Biochemist: What is the target, and where does the binder sit?

Structural biologist: It is an integrative and conjugative element protein of the TIGR02256 family, from Actinomycetes. The site spans strands, loops and helices, mixing hydrophobic side chains with several arginines. Every structure here, like every gain, loss or neutral result, is computed rather than measured.

Biochemist: The target sequence is MTAAPETITRIHLLQEAATSLAAEAVHSADGRETGGILLGALRPDGVAEVHYAGGPGPVAVRTPDFFLRDLRHAQRLADQEFTRSGNVWIGDWHTHPHGNPAPSARDVATYAKLLSDQELGFKAFLALILCPGRLGWDQPHIAGWAYQQGQATPVPISVFGRVHAHKPKTSPKETT

The starting minibinder, of 79 residues, is GRSADEKRKIEGAAEELAELVADDEYRRMLYENFKEHVEKSGDERLRELFRKLAAGTASLDELAEFLERLIELYRIFRI

Predicted structure:
């Protein structure tokens, strides 16, 4: 019997992670994809908790049509976060500066390969796709996806803060 | 069809990479960050392309092939 959830049904994005995503996504104003890994926990009830979103690293390959993260940078972030908190690699994120909020065929092929690797042990892989909103990268649209059961499935996102004085966010409708 | 459109995207990415690796410091950092994963890949052609990239002697076509093979490496990457 596996301890991992059978399916991801919802994404809880901690405010610190949401802030990091937005801060890095601004760099896609140059028309190139950026991204990184997602670190957190997959709960048995189907919630994916995203505690930390990593950046691309100094030697990432950023292009208009795809993104290759700095592998050593990502590995260090994952090791540090595991040591600090027990959080693990649960997914990735990248921007689509000119594109669709859905994963590309290349993205889907990457997720499928990751799930086929028995030693990695993924039952599901989380993907966040960030696109420019109506006001550009100041308020990006974040689309949540889980690759599971052989396909990419859209998954709703809620952002959670630590201190209520700062940010309870119920998706303001600034992108239409 | 699909292969032709994807090939154009990879060729464009290879042009971007060529500009980046013209910078000696970027090229050195890229070499140090990927060398272990390339060596563990078991892909001898990828190793050859990586050596040319690190030496600054890779052609644009070789950089495109490097990217295609590097994408496959991400499918076996472990954190």
């Amino acid at each position: 019997m596996t301890a991992a959830p059978e399916t991801i049904t919802r994404i809880h994005l901690l405010q610190e992670a949401a802030t990091s995503l937005a801060a890095e996504a601004v760099h896609s104003a140059d028309g190139r994809e950026t991204g990184g890994i997602l670190l957190g926990a997959l709960r048995p009830d189907g919630v994916a908790e995203v505690h930390y979103a990593g950046g691309p690293g100094p030697v990432a390959v950023r292009t208009p049509d795809f993104f290759l993260r700095d592998l050593r940078h990502a590995q260090r972030l994952a090791d540090q976060e595991f040591t600090r908190s027990g959080n693990v690699w649960i997914g990735d994120w990248h921007t689509h500066p000119h594109g669709n909020p859905a994963p590309s065929a290349r993205d889907v092929a990457t997720y499928a390969k990751l799930l086929s690797d028995q030693e990695l042990g993924f039952k599901a892989f989380l993907a966040l796709i960030l696109c420019p909103g109506r006001l550009g990268w100041d308020q990006p649209h974040i689309a949540g996806w889980a690759y599971q059961q052989g396909q990419a499935t859209p998954v709703p996102i809620s952002v959670f803060g630590r201190v209520h004085a700062h940010k309870p966010k119920t998706s303001p409708k600034e992108t239409t | 069809g699909r292969s032709a459109d994807e090939k154009r995207k990879i060729e464009g990415a290879a042009e971007e990479l060529a500009e980046l690796v013209a910078d000696d410091e970027y090229r050195r950092m890229l070499y140090e960050n990927f060398k272990e994963h390339v060596e563990k890949s078991g892909d001898e052609r990828l190793r050859e392309l990586f050596r040319k990239l690190a030496a600054g002697t890779a052609s644009l076509d070789e950089l495109a092939e490097f990217l295609e093979r590097l994408i496959e490496l991400y499918r076996i990457f472990r954190i």

Does F34Y weaken or strengthen its grip?

Structural biologist: It is predicted to strengthen it greatly. In the binder's second helix, Phe34 rests against target Leu71. Tyrosine keeps that contact and hydrogen-bonds to the backbone of target Arg69 and Leu71, so the added hydroxyl probably explains the gain. This variant becomes the working design.

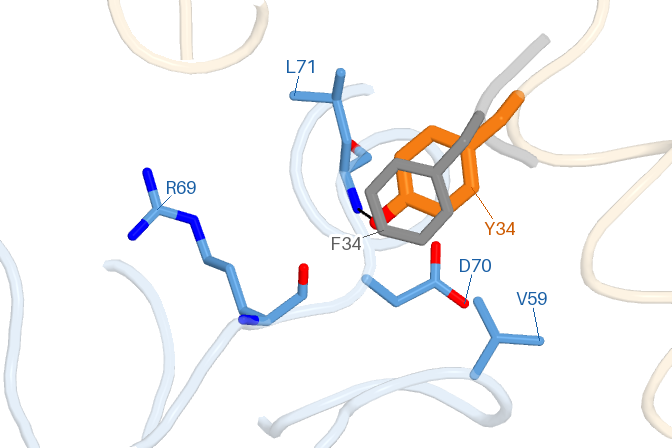
F34Y beside target Val59, Arg69, Asp70 and Leu71, with the old side chain gray, the new one orange and target residues blue. In every panel, a dashed line is a polar contact in that particular model; the discussion ignores those that don't recur across predictions.

Biochemist: Would E32L+E72V hurt how it sticks?

Structural biologist: Yes, it is predicted to hurt badly. At binder position 32, in the second helix, a backbone hydrogen bond to target Arg72 disappears. Binder position 72, in the fourth helix, only grazes target Lys113 either way. Removing two acids near basic residues may be costly, but neither substitution is isolated.

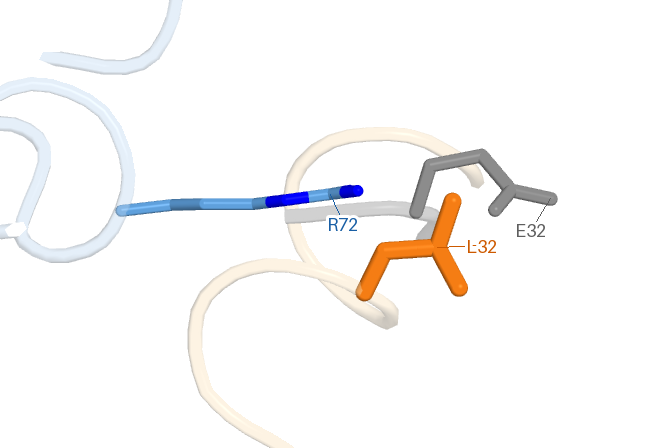
E32L beside target Arg72.

Biochemist: What is the net effect of H37Y?

Structural biologist: Essentially none is predicted. His37, in the binder's second helix, contacts target Leu71 and hydrogen-bonds to target Gln75. Tyrosine leans on target Arg72 instead, apparently an even trade. The working design keeps histidine.

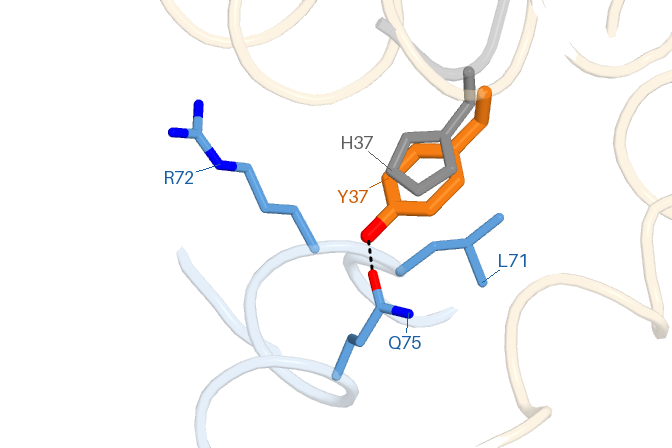
H37Y with target Leu71, Arg72 and Gln75.

Biochemist: Can E16Q+Y26V be regarded as beneficial?

Structural biologist: No, it is modelled as highly detrimental. In the binder's first helix, Glu16 forms a salt bridge with target Arg32, which glutamine reduces to a hydrogen bond. In the second, Tyr26 lies against target Val59 and bonds to its backbone, whereas valine hardly reaches it. Either loss could matter.

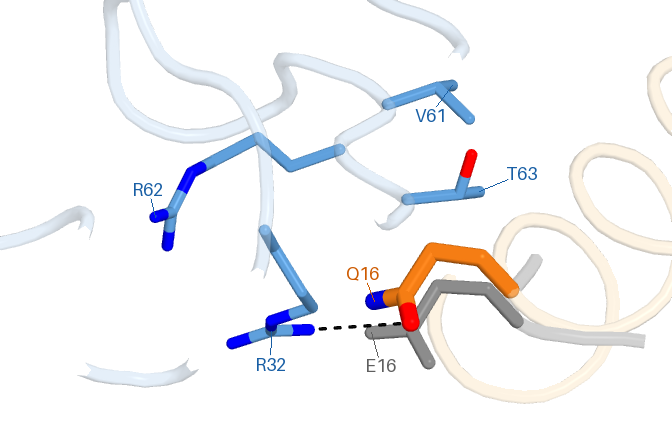
E16Q with target Arg32, Val61, Arg62 and Thr63.

Biochemist: Does Y34V+Y74E loosen or tighten the grip?

Structural biologist: It is expected to loosen it. Valine at binder position 34 gives up the hydrogen bonds to the target backbone. In the binder's terminal loop, Tyr74 lies against target Leu68, Arg69 and Leu71. Glutamate gains a salt bridge to that arginine, but loses the Leu71 contact and approaches target Asp92, which may repel it. The two effects cannot be separated.

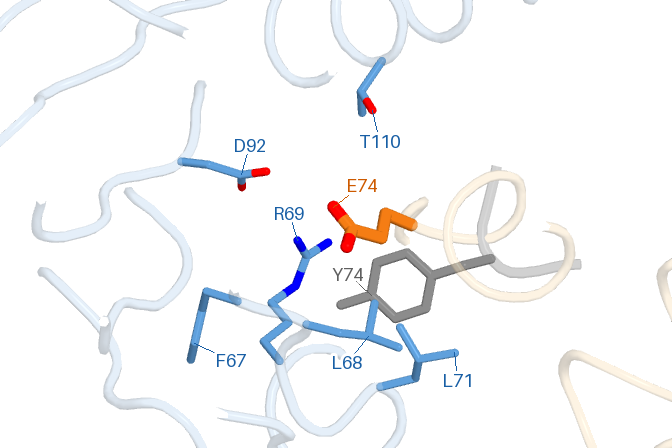
Y74E with target Leu68, Arg69, Leu71 and Asp92.

Biochemist: Would L20W harm binding?

Structural biologist: Yes, the predicted harm is large. Leu20, in the binder's first helix, just brushes target Ala60, and tryptophan finds no lasting contact. Binder Glu16 also slips off target Val61. Those small changes do not explain the drop, though the bulky ring might disturb how the helix sits.

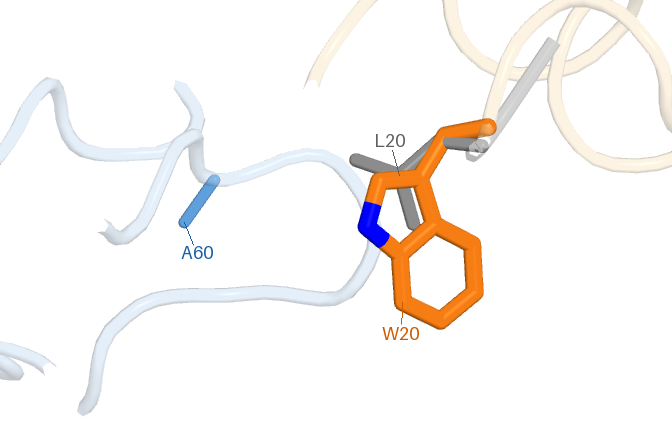
L20W near target Ala60.

Biochemist: What is the net effect of E19K+R75P?

Structural biologist: A gain in predicted binding. Binder position 19, in the first helix, has no stable target contact either way, and Pro75, in the terminal loop, meets target Lys113 as arginine did. But the binder shifts: its Ile76 gains a backbone hydrogen bond to target Arg69 and settles against target Leu71, while its Tyr34 and His37 ease away from that leucine. Proline may stiffen the loop in a useful shape, though the lysine could contribute. Both join F34Y in the working design.

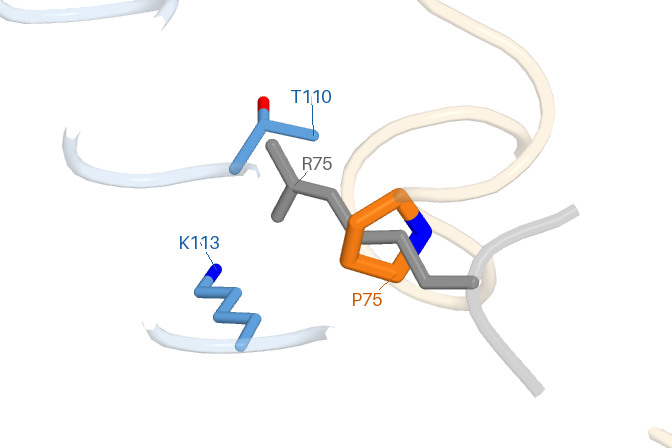
R75P with target Thr110 and Lys113.

Biochemist: Is M29Y beneficial for engaging the target?

Structural biologist: No, it is predicted to be inconsequential. Either side chain at this second-helix position covers target Pro58 and Val59. Elsewhere, hydrophobic contacts appear and hydrogen bonds vanish, perhaps cancelling out. Methionine stays.

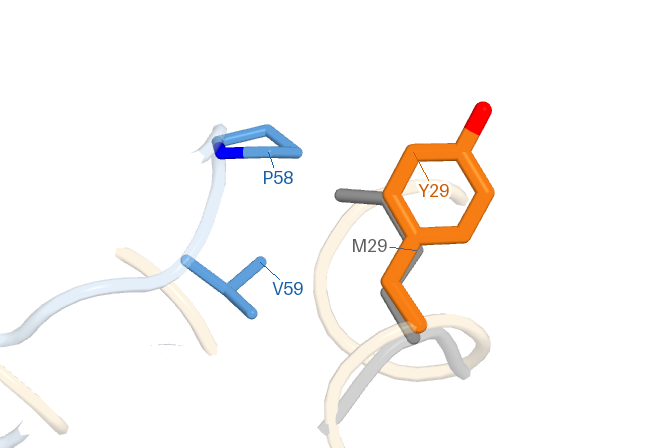
M29Y with target Pro58 and Val59.

Biochemist: Does I10V weaken or strengthen the hold?

Structural biologist: Neither, as the computed hold is essentially unchanged. Both side chains only skim target Phe66 from the binder's first helix, so trimming a methyl group presumably costs little. Isoleucine stays.

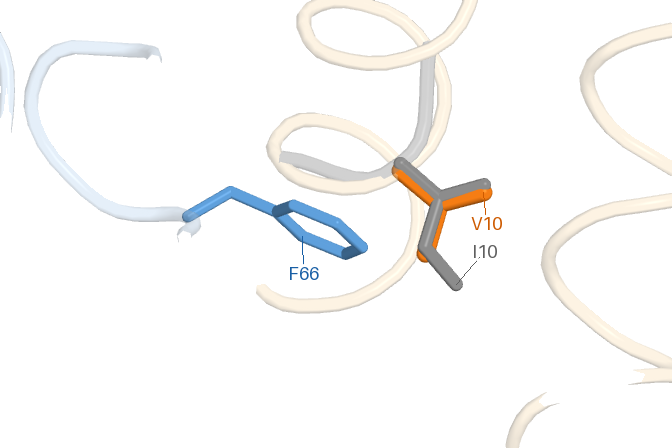
I10V near target Phe66.

Biochemist: Would I71V+F77Y hurt?

Structural biologist: No real effect is expected. Shortening Ile71, in the binder's fourth helix, loosens its contact with target Phe66. In the terminal loop, Tyr77 keeps phenylalanine's backbone bond to target Arg69 and contact with target Leu71, and also reaches target Leu68. These changes may offset each other, and neither is kept.

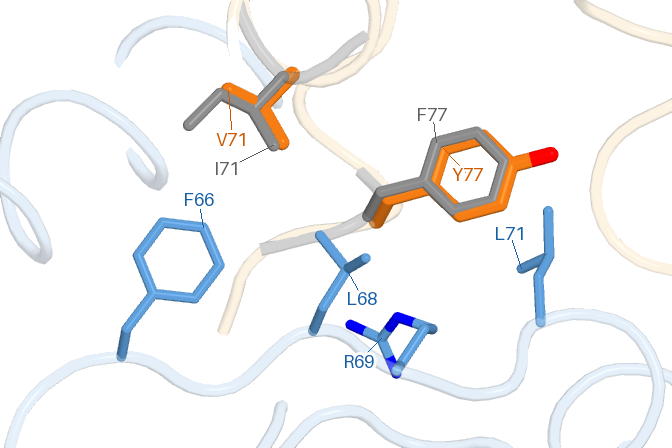
I71V+F77Y with target Phe66, Leu68, Arg69 and Leu71.

Biochemist: What does E6Y+Y26F do overall?

Structural biologist: It gives a net loss in predicted binding. Glu6, in the binder's first helix, forms a salt bridge with target Arg106, whereas tyrosine merely rests against it. Binder Phe26 still touches target Val59 but has no hydroxyl to bond with its backbone. This variant alone cannot say which loss counts.

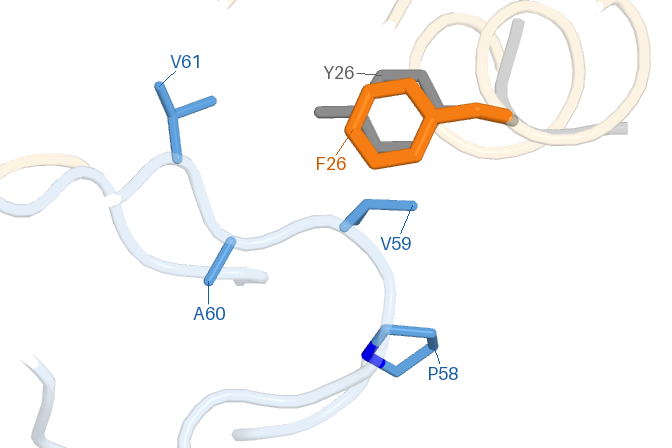
Y26F with target Pro58, Val59, Ala60 and Val61.

Biochemist: Can N33T be counted as helpful?

Structural biologist: No, it is modelled as neutral. Asn33, in the binder's second helix, hydrogen-bonds to target Asp70 and the backbone of target Leu71 and Arg72. Threonine retains only a contact with target Val59. The contacts do not explain this tolerance, although bonds to water may compensate. Asparagine stays.

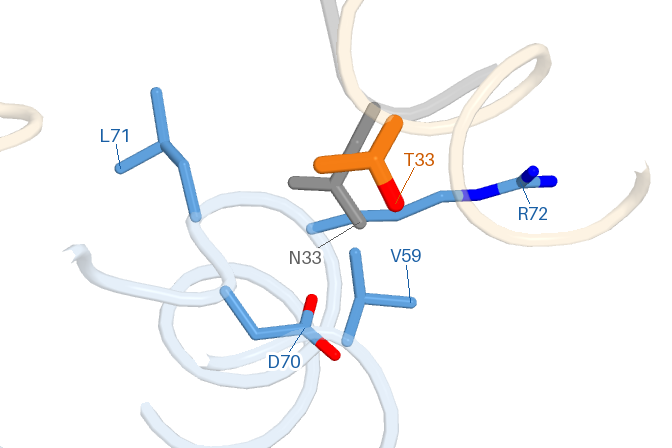
N33T with target Val59, Asp70, Leu71 and Arg72.

Biochemist: Does I79K strengthen or weaken the grip?

Structural biologist: It weakens the predicted grip. The binder's last residue, Ile79, nestles among target Gly36, Phe67, Arg69, Asp92 and His94. Lysine preserves the backbone hydrogen bond to that phenylalanine but loses the glycine and arginine contacts. Despite the nearby aspartate, this recess seems to prefer a branched hydrophobic side chain.

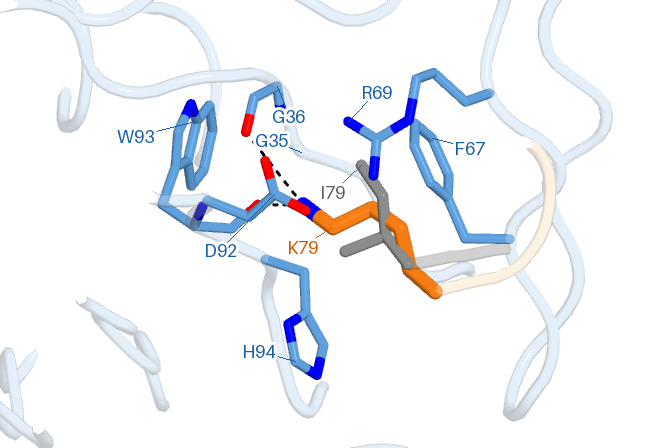
I79K with target Gly36, Phe67, Arg69, Asp92 and His94.

Biochemist: Would Y26E hurt how the binder sticks?

Structural biologist: No, it is expected to make little difference, and tyrosine stays. Glutamate loses the backbone hydrogen bond to target Val59 but still lies against that residue. The bond therefore looks dispensable, which casts suspicion on the lost salt bridges in E16Q+Y26V and E6Y+Y26F, without clearing valine or phenylalanine.

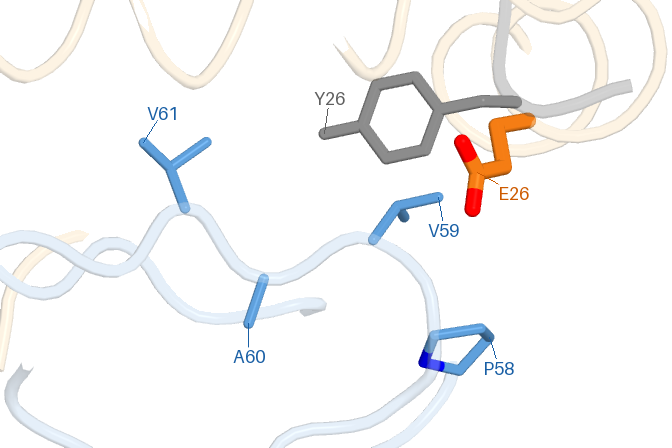
Y26E with target Pro58, Val59, Ala60 and Val61.

Biochemist: What is the net effect of H37F+I76L?

Structural biologist: No net change is predicted. Binder His37 now makes only glancing contact, while phenylalanine reaches target Leu71, Arg72 and Gln75. In the terminal loop, Leu76 keeps isoleucine's contacts with target Arg69, Leu71 and Leu114 but loses target Trp89. Gain and loss may balance, and the pair is not kept.

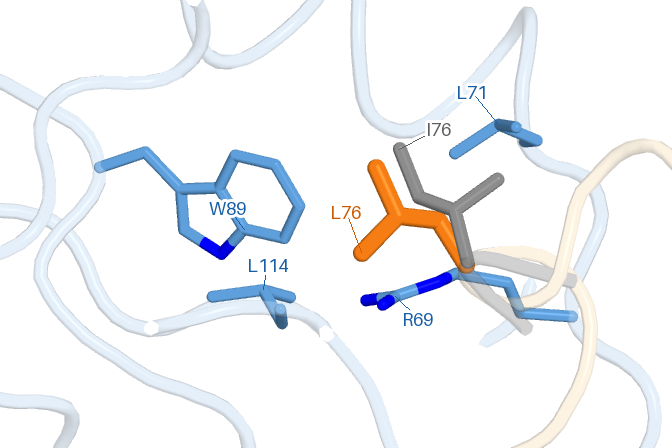
I76L with target Arg69, Leu71, Trp89 and Leu114.

Biochemist: Can L20T+H37N be regarded as beneficial?

Structural biologist: No, the computed effect is negligible. Binder Thr20 meets target Val59, where leucine only brushed target Ala60 and Val61, and binder Asn37 stays as marginal to target Leu71 as histidine was. Binder Tyr26 and Asn33 lose hydrogen bonds while hydrophobic contacts form elsewhere, plausibly another even exchange.

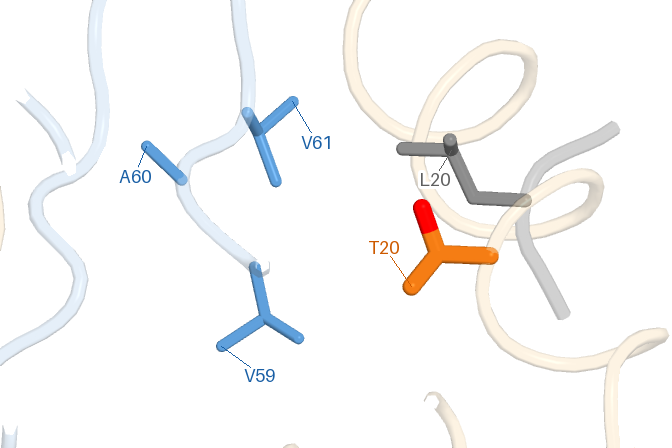
L20T with target Val59, Ala60 and Val61.

Biochemist: Which design ranks best overall?

Structural biologist: The one carrying E19K+F34Y+R75P, predicted to be far better than the start, with a confidently modelled interface. Its sequence is GRSADEKRKIEGAAEELAKLVADDEYRRMLYENYKEHVEKSGDERLRELFRKLAAGTASLDELAEFLERLIELYPIFRI

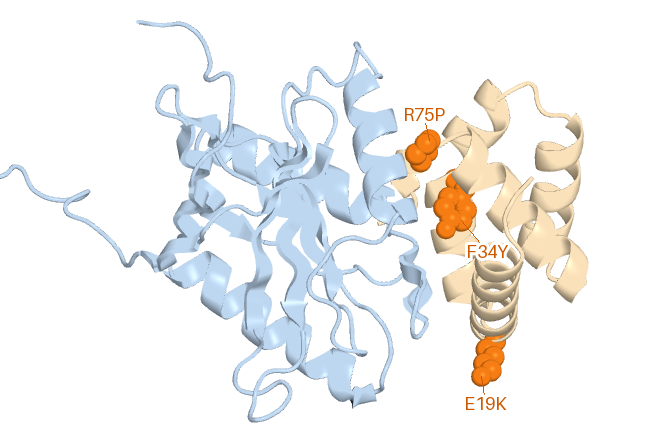
The final complex, with the target pale blue, the binder pale orange and the E19K+F34Y+R75P side chains as orange spheres.

Biochemist: So what does this target want from a binder?

Structural biologist: The predictions favor tyrosine at binder position 34, the clearest single gain, although its initial contacts are not prominent in the final pose. They also favor Pro75 and Lys19, taken together. The binder's terminal loop carries much of that interface: Ile76, Phe77 and Ile79 offer backbone hydrogen bonds to target Arg69 and Phe67, and hydrophobic side chains to target Leu71, Trp89, Leu114 and the recess by His94.

On the first helix, they favor acidic Glu6 and Glu16 facing target Arg106 and Arg32, though that evidence comes from paired substitutions. The second helix covers target Val59 with some latitude, accepting glutamate at 26, tyrosine at 29 or threonine at 33.

They disfavor tryptophan at binder position 20 and lysine at 79, as well as replacing both Glu32 and Glu72 with hydrophobic residues, or combining a small side chain at 34 with an acid at 74.